Redesigning a nanobody against a DNA polymerase V subunit

The target is the autoproteolytic subunit of translesion error-prone DNA polymerase V from Caldimicrobium, possibly just one domain of it.

Target sequence: MELFLLGGITAGFPSQVEDTLFESISMEEWLIRNPASTYLVKVYGESMIEAGILPGDYVLVDRALTPRNGDIVVVRIEDEWTMKYFYRDEKGIRLKPANKRYPELIVSPEKEVEIFGVIVAVIRKYR

Starting nanobody, numbered sequentially like the target: QVQLQESGGGLVQAGGSLRLSCAASGIPFKFNRLAWYRQTPGKQRERIAIILIVDLTAYVDSVKGRFTISRDDAKNTMYLQMNSLIPEDTAVYYCNLRESLPRGREDFWGRGTQVTVSS

Backbone model:
Amino acid sequence: MELFLLGGITAGFPSQVEDTLFESISMEEWLIRNPASTYLVKVYGESMIEAGILPGDYVLVDRALTPRNGDIVVVRIEDEWTMKYFYRDEKGIRLKPANKRYPELIVSPEKEVEIFGVIVAVIRKYR
Amino acid sequence: QVQLQESGGGLVQAGGSLRLSCAASGIPFKFNRLAWYRQTPGKQRERIAIILIVDLTAYVDSVKGRFTISRDDAKNTMYLQMNSLIPEDTAVYYCNLRESLPRGREDFWGRGTQVTVSS
């Protein structure tokens, strides 16, 4: 399904009208790079409120991406599913909450941690 | 039927190297959680190396810098490269696969391979 992307030359400057004034995009091609590895996940918790992800939102999660610093990842920690910021440096991997009440987690094989995938988009419907 | 099979264990002198392999049938390694464990007699199995996702890895301090976990998805095989071995590395080594969502959450285990490091 394609939608027109309205932008560019509609701001007040005279120009010759060309077929390039309106562009269309496929929402799927725009939002989903790897269809075979991307999942739609409904958000129930409040763990990422400070990152703008609210209960009732949907997120697109790509399982083929290696997390980069600042990415939000879907993780399972001790049998609880949640979302965390991902950071890696020479000292190791840290999973940071988007909620000041919770501590940072340092990833090690001793703790049961699994990364499901990287969040690439948030979808919130109002109607 | 899922099967995991380790190979590459044996006797090695301290300071030496070994490369363990784990071949899988009945389930792909891709998109599943992969780990190496080891066990000494009388102790619980210890998870020492893990692939968290894609090529992102983590290690316990006792093997960090000496061991490297990797995988080859085309061969459906996981590896553990063990360098600078010490007698404390003597153990039975197990490969482990845990299914990730949306599938199940079952753990699958190899039969283990003995590594013995002599001083």

Every structure and binding effect described here is a computational prediction, not a measurement.

1. Does predicted binding rise after L52→S + V54→I + R98→Y? No, it falls sharply. The variant finds no reliable placement, so only the old contacts offer clues. Serine offers less hydrophobic surface where the binder's L52 lay against target V107 and I115, and tyrosine cannot replace R98's salt bridge to target E112.

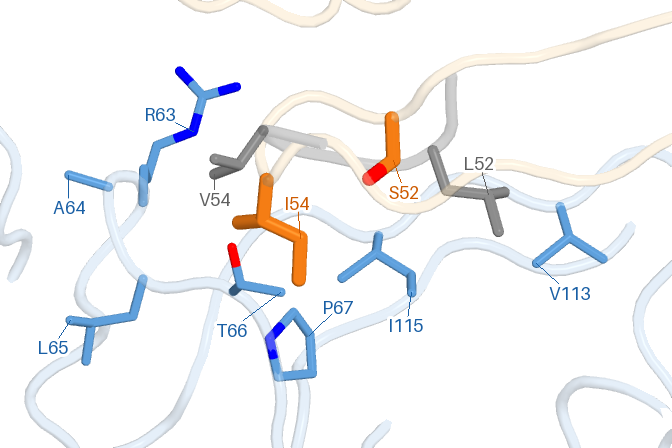
V54→I and L52→S, overlaid on the earlier pose near target A64 and I115, with old side chains gray, new ones orange and target residues blue. Here and below, any dashes link polar atoms that lie close in one sampled model; the description keeps to bonds found in a majority of the models.

2. With F31→L + V54→Q + S100→T, is the modelled complex more or less stable? More stable. L31 keeps the hold on target R63 but leaves S37 and A64. Q54 trades valine's contact with target A64 for T66 and a hydrogen bond to the R63 backbone. T100 retains the hydrogen bond to target E114 and adds packing there and on W81. The credit cannot be divided, and all three replacements enter the parent sequence.

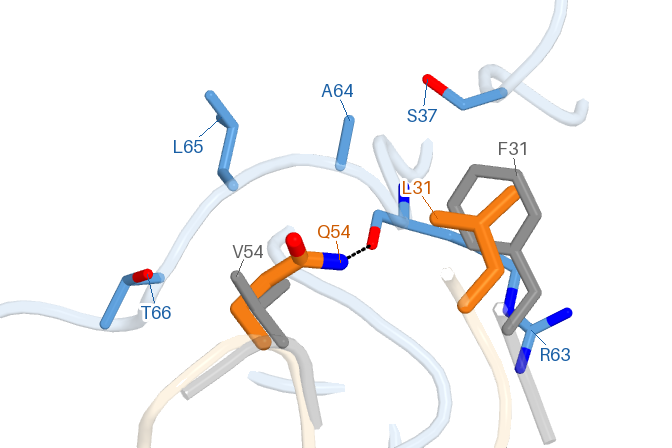
V54→Q and F31→L beside target S37 and R63 through T66.

3. What do I53→V + T100→Y do to predicted affinity? It decreases. The shorter V53 slips away from target R63, P67 and I115. Y100 still touches target E114 but loses the hydrogen bond and the W81 contact, suggesting that a small hydroxyl side chain fits better.

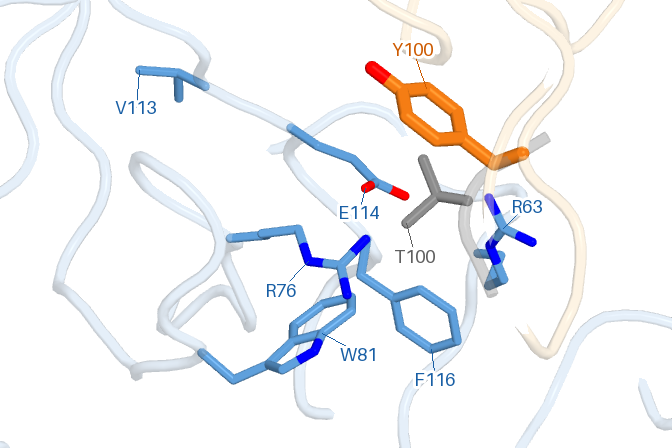
T100→Y among target R63, W81, E114 and F116.

4. Does computed binding improve with L52→W + T57→I + P102→V? No, it weakens. W52 meets target V107 and I115 as leucine did, while positions 57 and 102 still only graze the target. Nearby, the binder's I53 loses target P67 and I115, perhaps displaced by the bulky tryptophan.

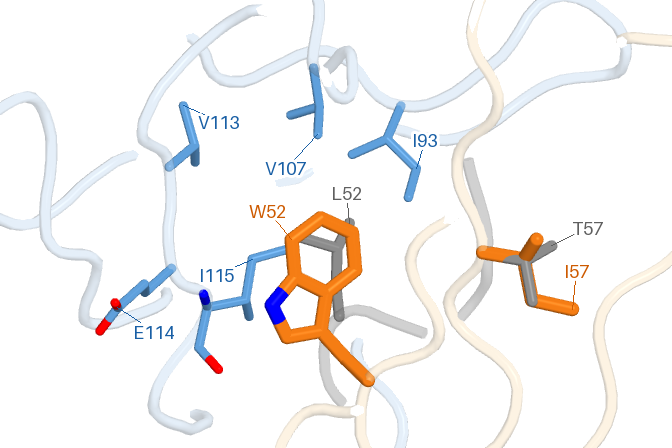
L52→W and T57→I near target I93, V107 and I115.

5. Would A58→M + R98→N + R105→E stabilize the predicted complex? No, it is less stable. M58 reaches further onto target V107 through P109, but N98 gives up salt bridges to target E112 and E114. E105 pairs with target R76 while facing the like charges of D79 and E114, arginine's former partners. Removing positive charge beside this acidic patch probably outweighs the gains.

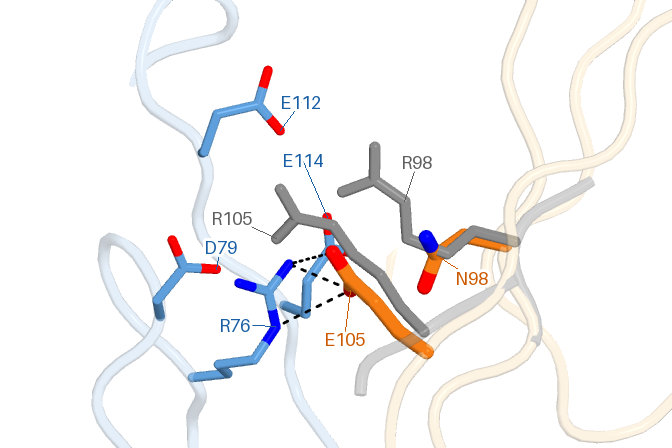
R105→E and R98→N with target R76, D79, E112 and E114.

6. How does predicted affinity respond to I50→L + Q54→I? It drops. Either residue at position 50 rests on target P109. I54 touches target A64 and L65 but lacks glutamine's hydrogen bond to the R63 backbone, the likelier source of the loss.

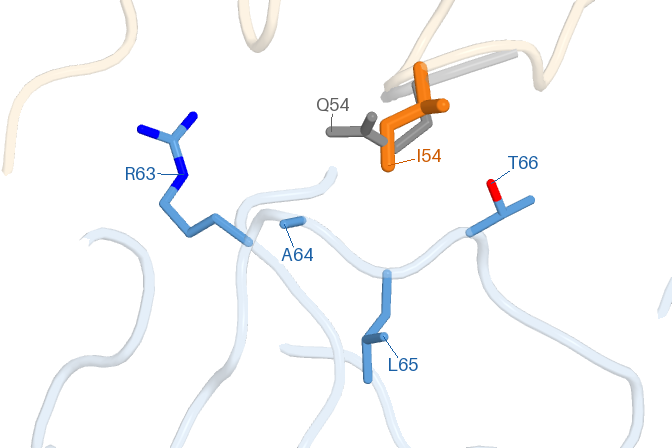
Q54→I beside target R63 through T66.

7. Is binding predicted to rise after L31→P + Y59→R + R98→H? No, it falls steeply, and the model settles on no convincing pose. Proline removes the backbone NH at position 31, whose main chain bonded to target R63. Mostly neutral histidine is a poor substitute for arginine against target E112 and E114. Y59 was only at the fringe.

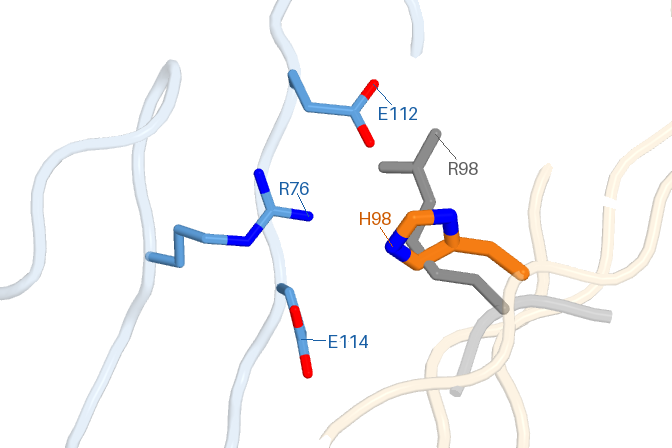
R98→H near target R76, E112 and E114.

8. Do T57→I + L101→R make the modelled complex more or less stable? Much less stable, with no dependable pose. Both original residues only brushed the target, so lost contacts explain little. I57 was compatible with a pose in trial 4, which casts suspicion on R101, a positive charge potentially near target R76.

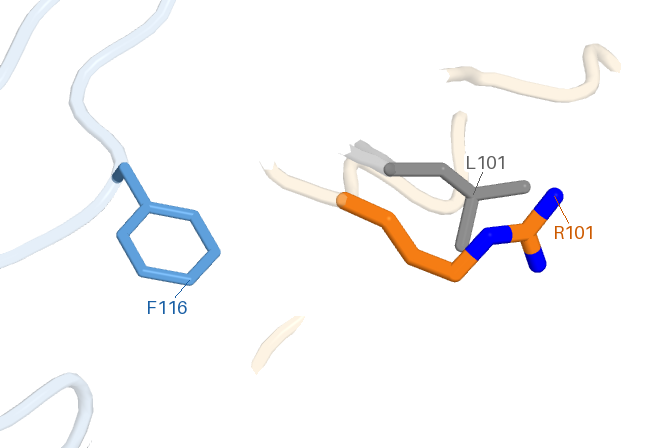
L101→R near target F116.

9. What is the predicted effect of I50→M + L56→Y + R98→Y on affinity? A large decrease, again without a trustworthy placement. Tyrosine may crowd the site where the binder's L56 met target P67, F86 and R88, and Y98 lacks the charge for salt bridges. What M50 does near target P109 is unknown.

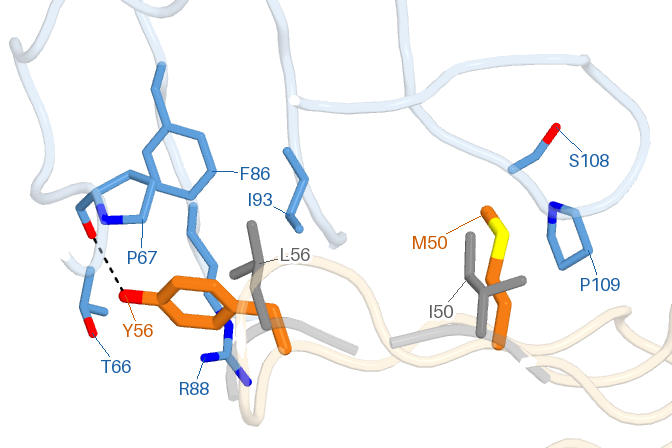
L56→Y and I50→M near target P67, F86, R88 and P109.

10. Does modelled binding strengthen with A58→S + T100→S + G104→S? No, it declines. S58 gains a hydrogen bond to the target's V107 backbone. S100 bonds through its own backbone to target R63 but loses W81 and E114. Position 104 loses its backbone bond to target R76, which may depend on glycine's flexibility.

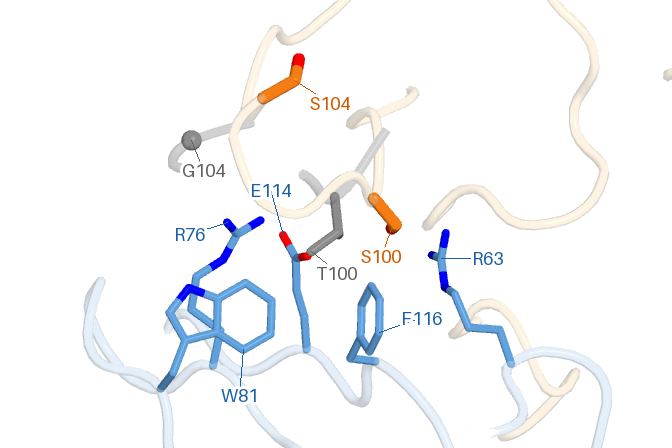
T100→S and G104→S with target R63, R76, W81 and E114.

11. With L56→V + L101→M, is the predicted complex more or less stable? More stable. V56 keeps target P67 and exchanges F86 and R88 for the hydrophobic I93 and I115. M101 reaches target Y39, where the parent's leucine only skimmed R76 and W81. The binder's E99 also gains a backbone bond to target R76. Better nonpolar fit plausibly helps, and both replacements join the parent sequence.

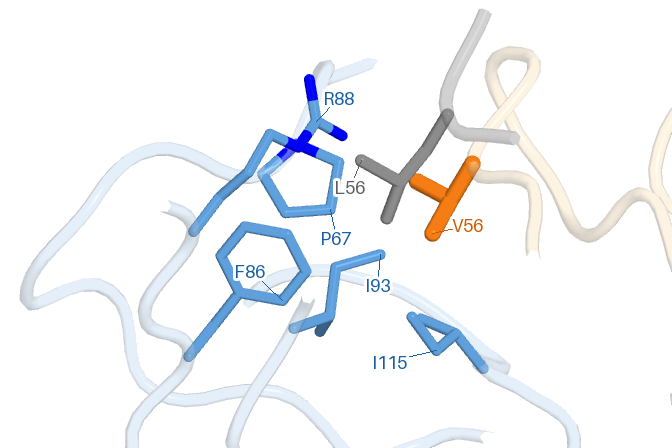
L56→V among target P67, F86, R88, I93 and I115.

12. How do I50→W + I53→E + Q54→I affect predicted affinity? It decreases greatly, and no credible pose emerges. E53 puts a charge where isoleucine lay against target I115, I54 cannot make glutamine's bond to the target's R63 backbone, and W50 may be too large beside target P109.

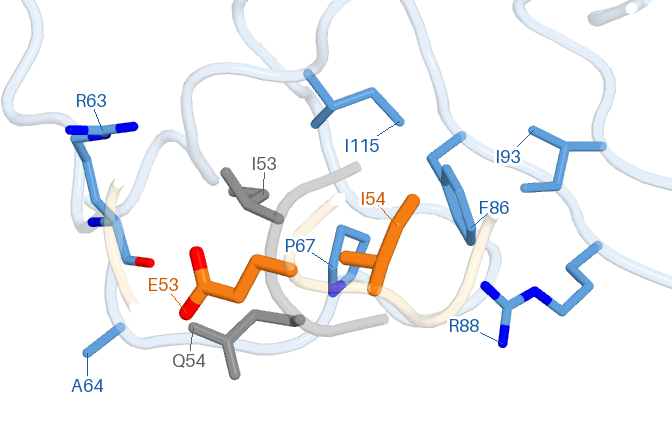
Q54→I and I53→E near target R63, A64, P67 and I115.

13. Does computed binding rise after L31→Q + G104→K? No, it falls. Q31 holds target R63 much as leucine did. K104 makes no lasting contact, and the backbone bonds from binder positions 99 and 104 to target R76 both disappear, making the glycine replacement the stronger suspect.

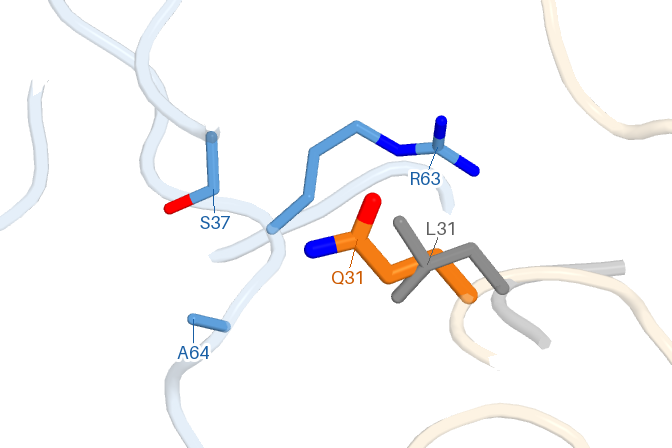
L31→Q beside target S37, R63 and A64.

14. Would R98→W + T100→I leave the modelled complex more or less stable? Far less stable. W98 forfeits salt bridges to target D79, E112 and E114. I100 keeps the backbone bond to target R63 but has no hydroxyl for E114. Both changes strip polar partners from the acidic patch, a likely cause.

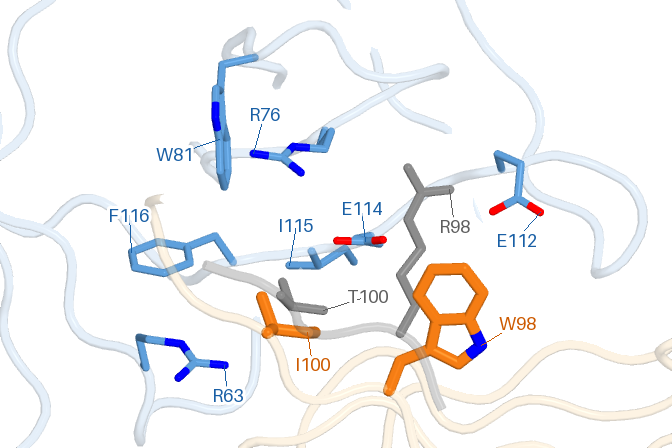
T100→I and R98→W with target R63, E112, E114 and F116.

15. What happens to predicted affinity with Q54→N + T100→S + G104→S? It decreases sharply. The shorter N54 bonds to the target backbone at A64 and L65 instead of R63. S100 only grazes threonine's partners, target R63, E114 and F116, and S104 lets go of target R76. Even conservative changes appear to upset this geometry.

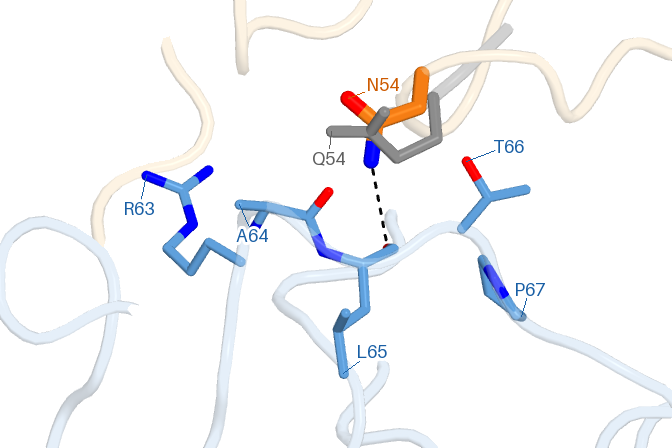
Q54→N beside target R63 through P67.

16. Does predicted binding improve after Y59→R + R98→K + P102→I? No, it drops steeply. Position 59 stays marginal. K98 keeps the salt bridge to target E112 but not those to D79 and E114, suggesting that arginine's broad charged tip matters. I102 packs against target W81 and F116 but loses proline's backbone bond to W81, and the binder's backbone bonds to target R76 go too.

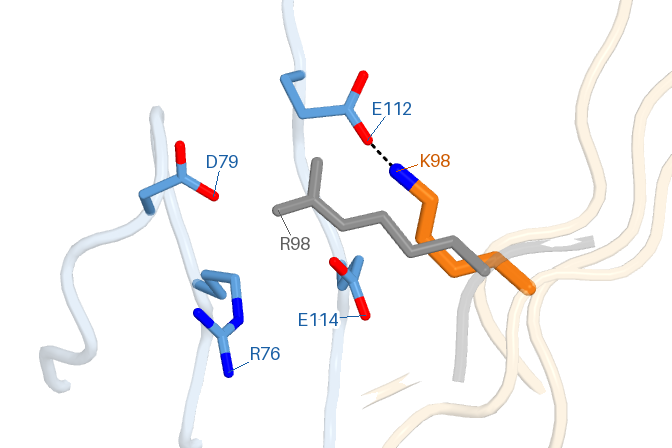
R98→K with target R76, D79, E112 and E114.

The best design comes from trial 11 and carries F31→L + V54→Q + L56→V + S100→T + L101→M. It is predicted to bind far better than the starting nanobody, with moderate confidence in the modelled interface.

Final sequence: QVQLQESGGGLVQAGGSLRLSCAASGIPFKLNRLAWYRQTPGKQRERIAIILIQDVTAYVDSVKGRFTISRDDAKNTMYLQMNSLIPEDTAVYYCNLRETMPRGREDFWGRGTQVTVSS

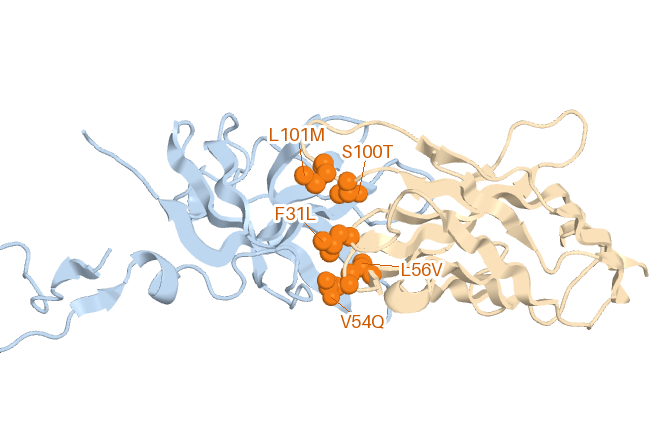
The final complex, with the target pale blue, the binder pale orange and side chains that differ from the start as orange spheres.

So what does this target want? Replacements always came in groups, so preferences at single positions are inferences. The predictions favor positive charge facing the target's acidic patch, with binder R98 spanning D79, E112 and E114, and binder R33 and R47 also pairing with E112. They favor moderately sized hydrophobic residues at binder positions 50, 52, 53 and 56, covering target P67, I93, P109, V113 and I115, along with methionine at 101 against target Y39.

The favored polar contacts depend on reach and shape: binder Q54 for the target's R63 backbone, and binder T100 for target E114. Backbone bonds from binder L31, G104 and P102 hold target R63, R76 and W81, respectively. The predictions argue against replacing the binder's R98, even with lysine, adding a side chain at 104, or putting bulky aromatics or charge into its hydrophobic CDR2 positions.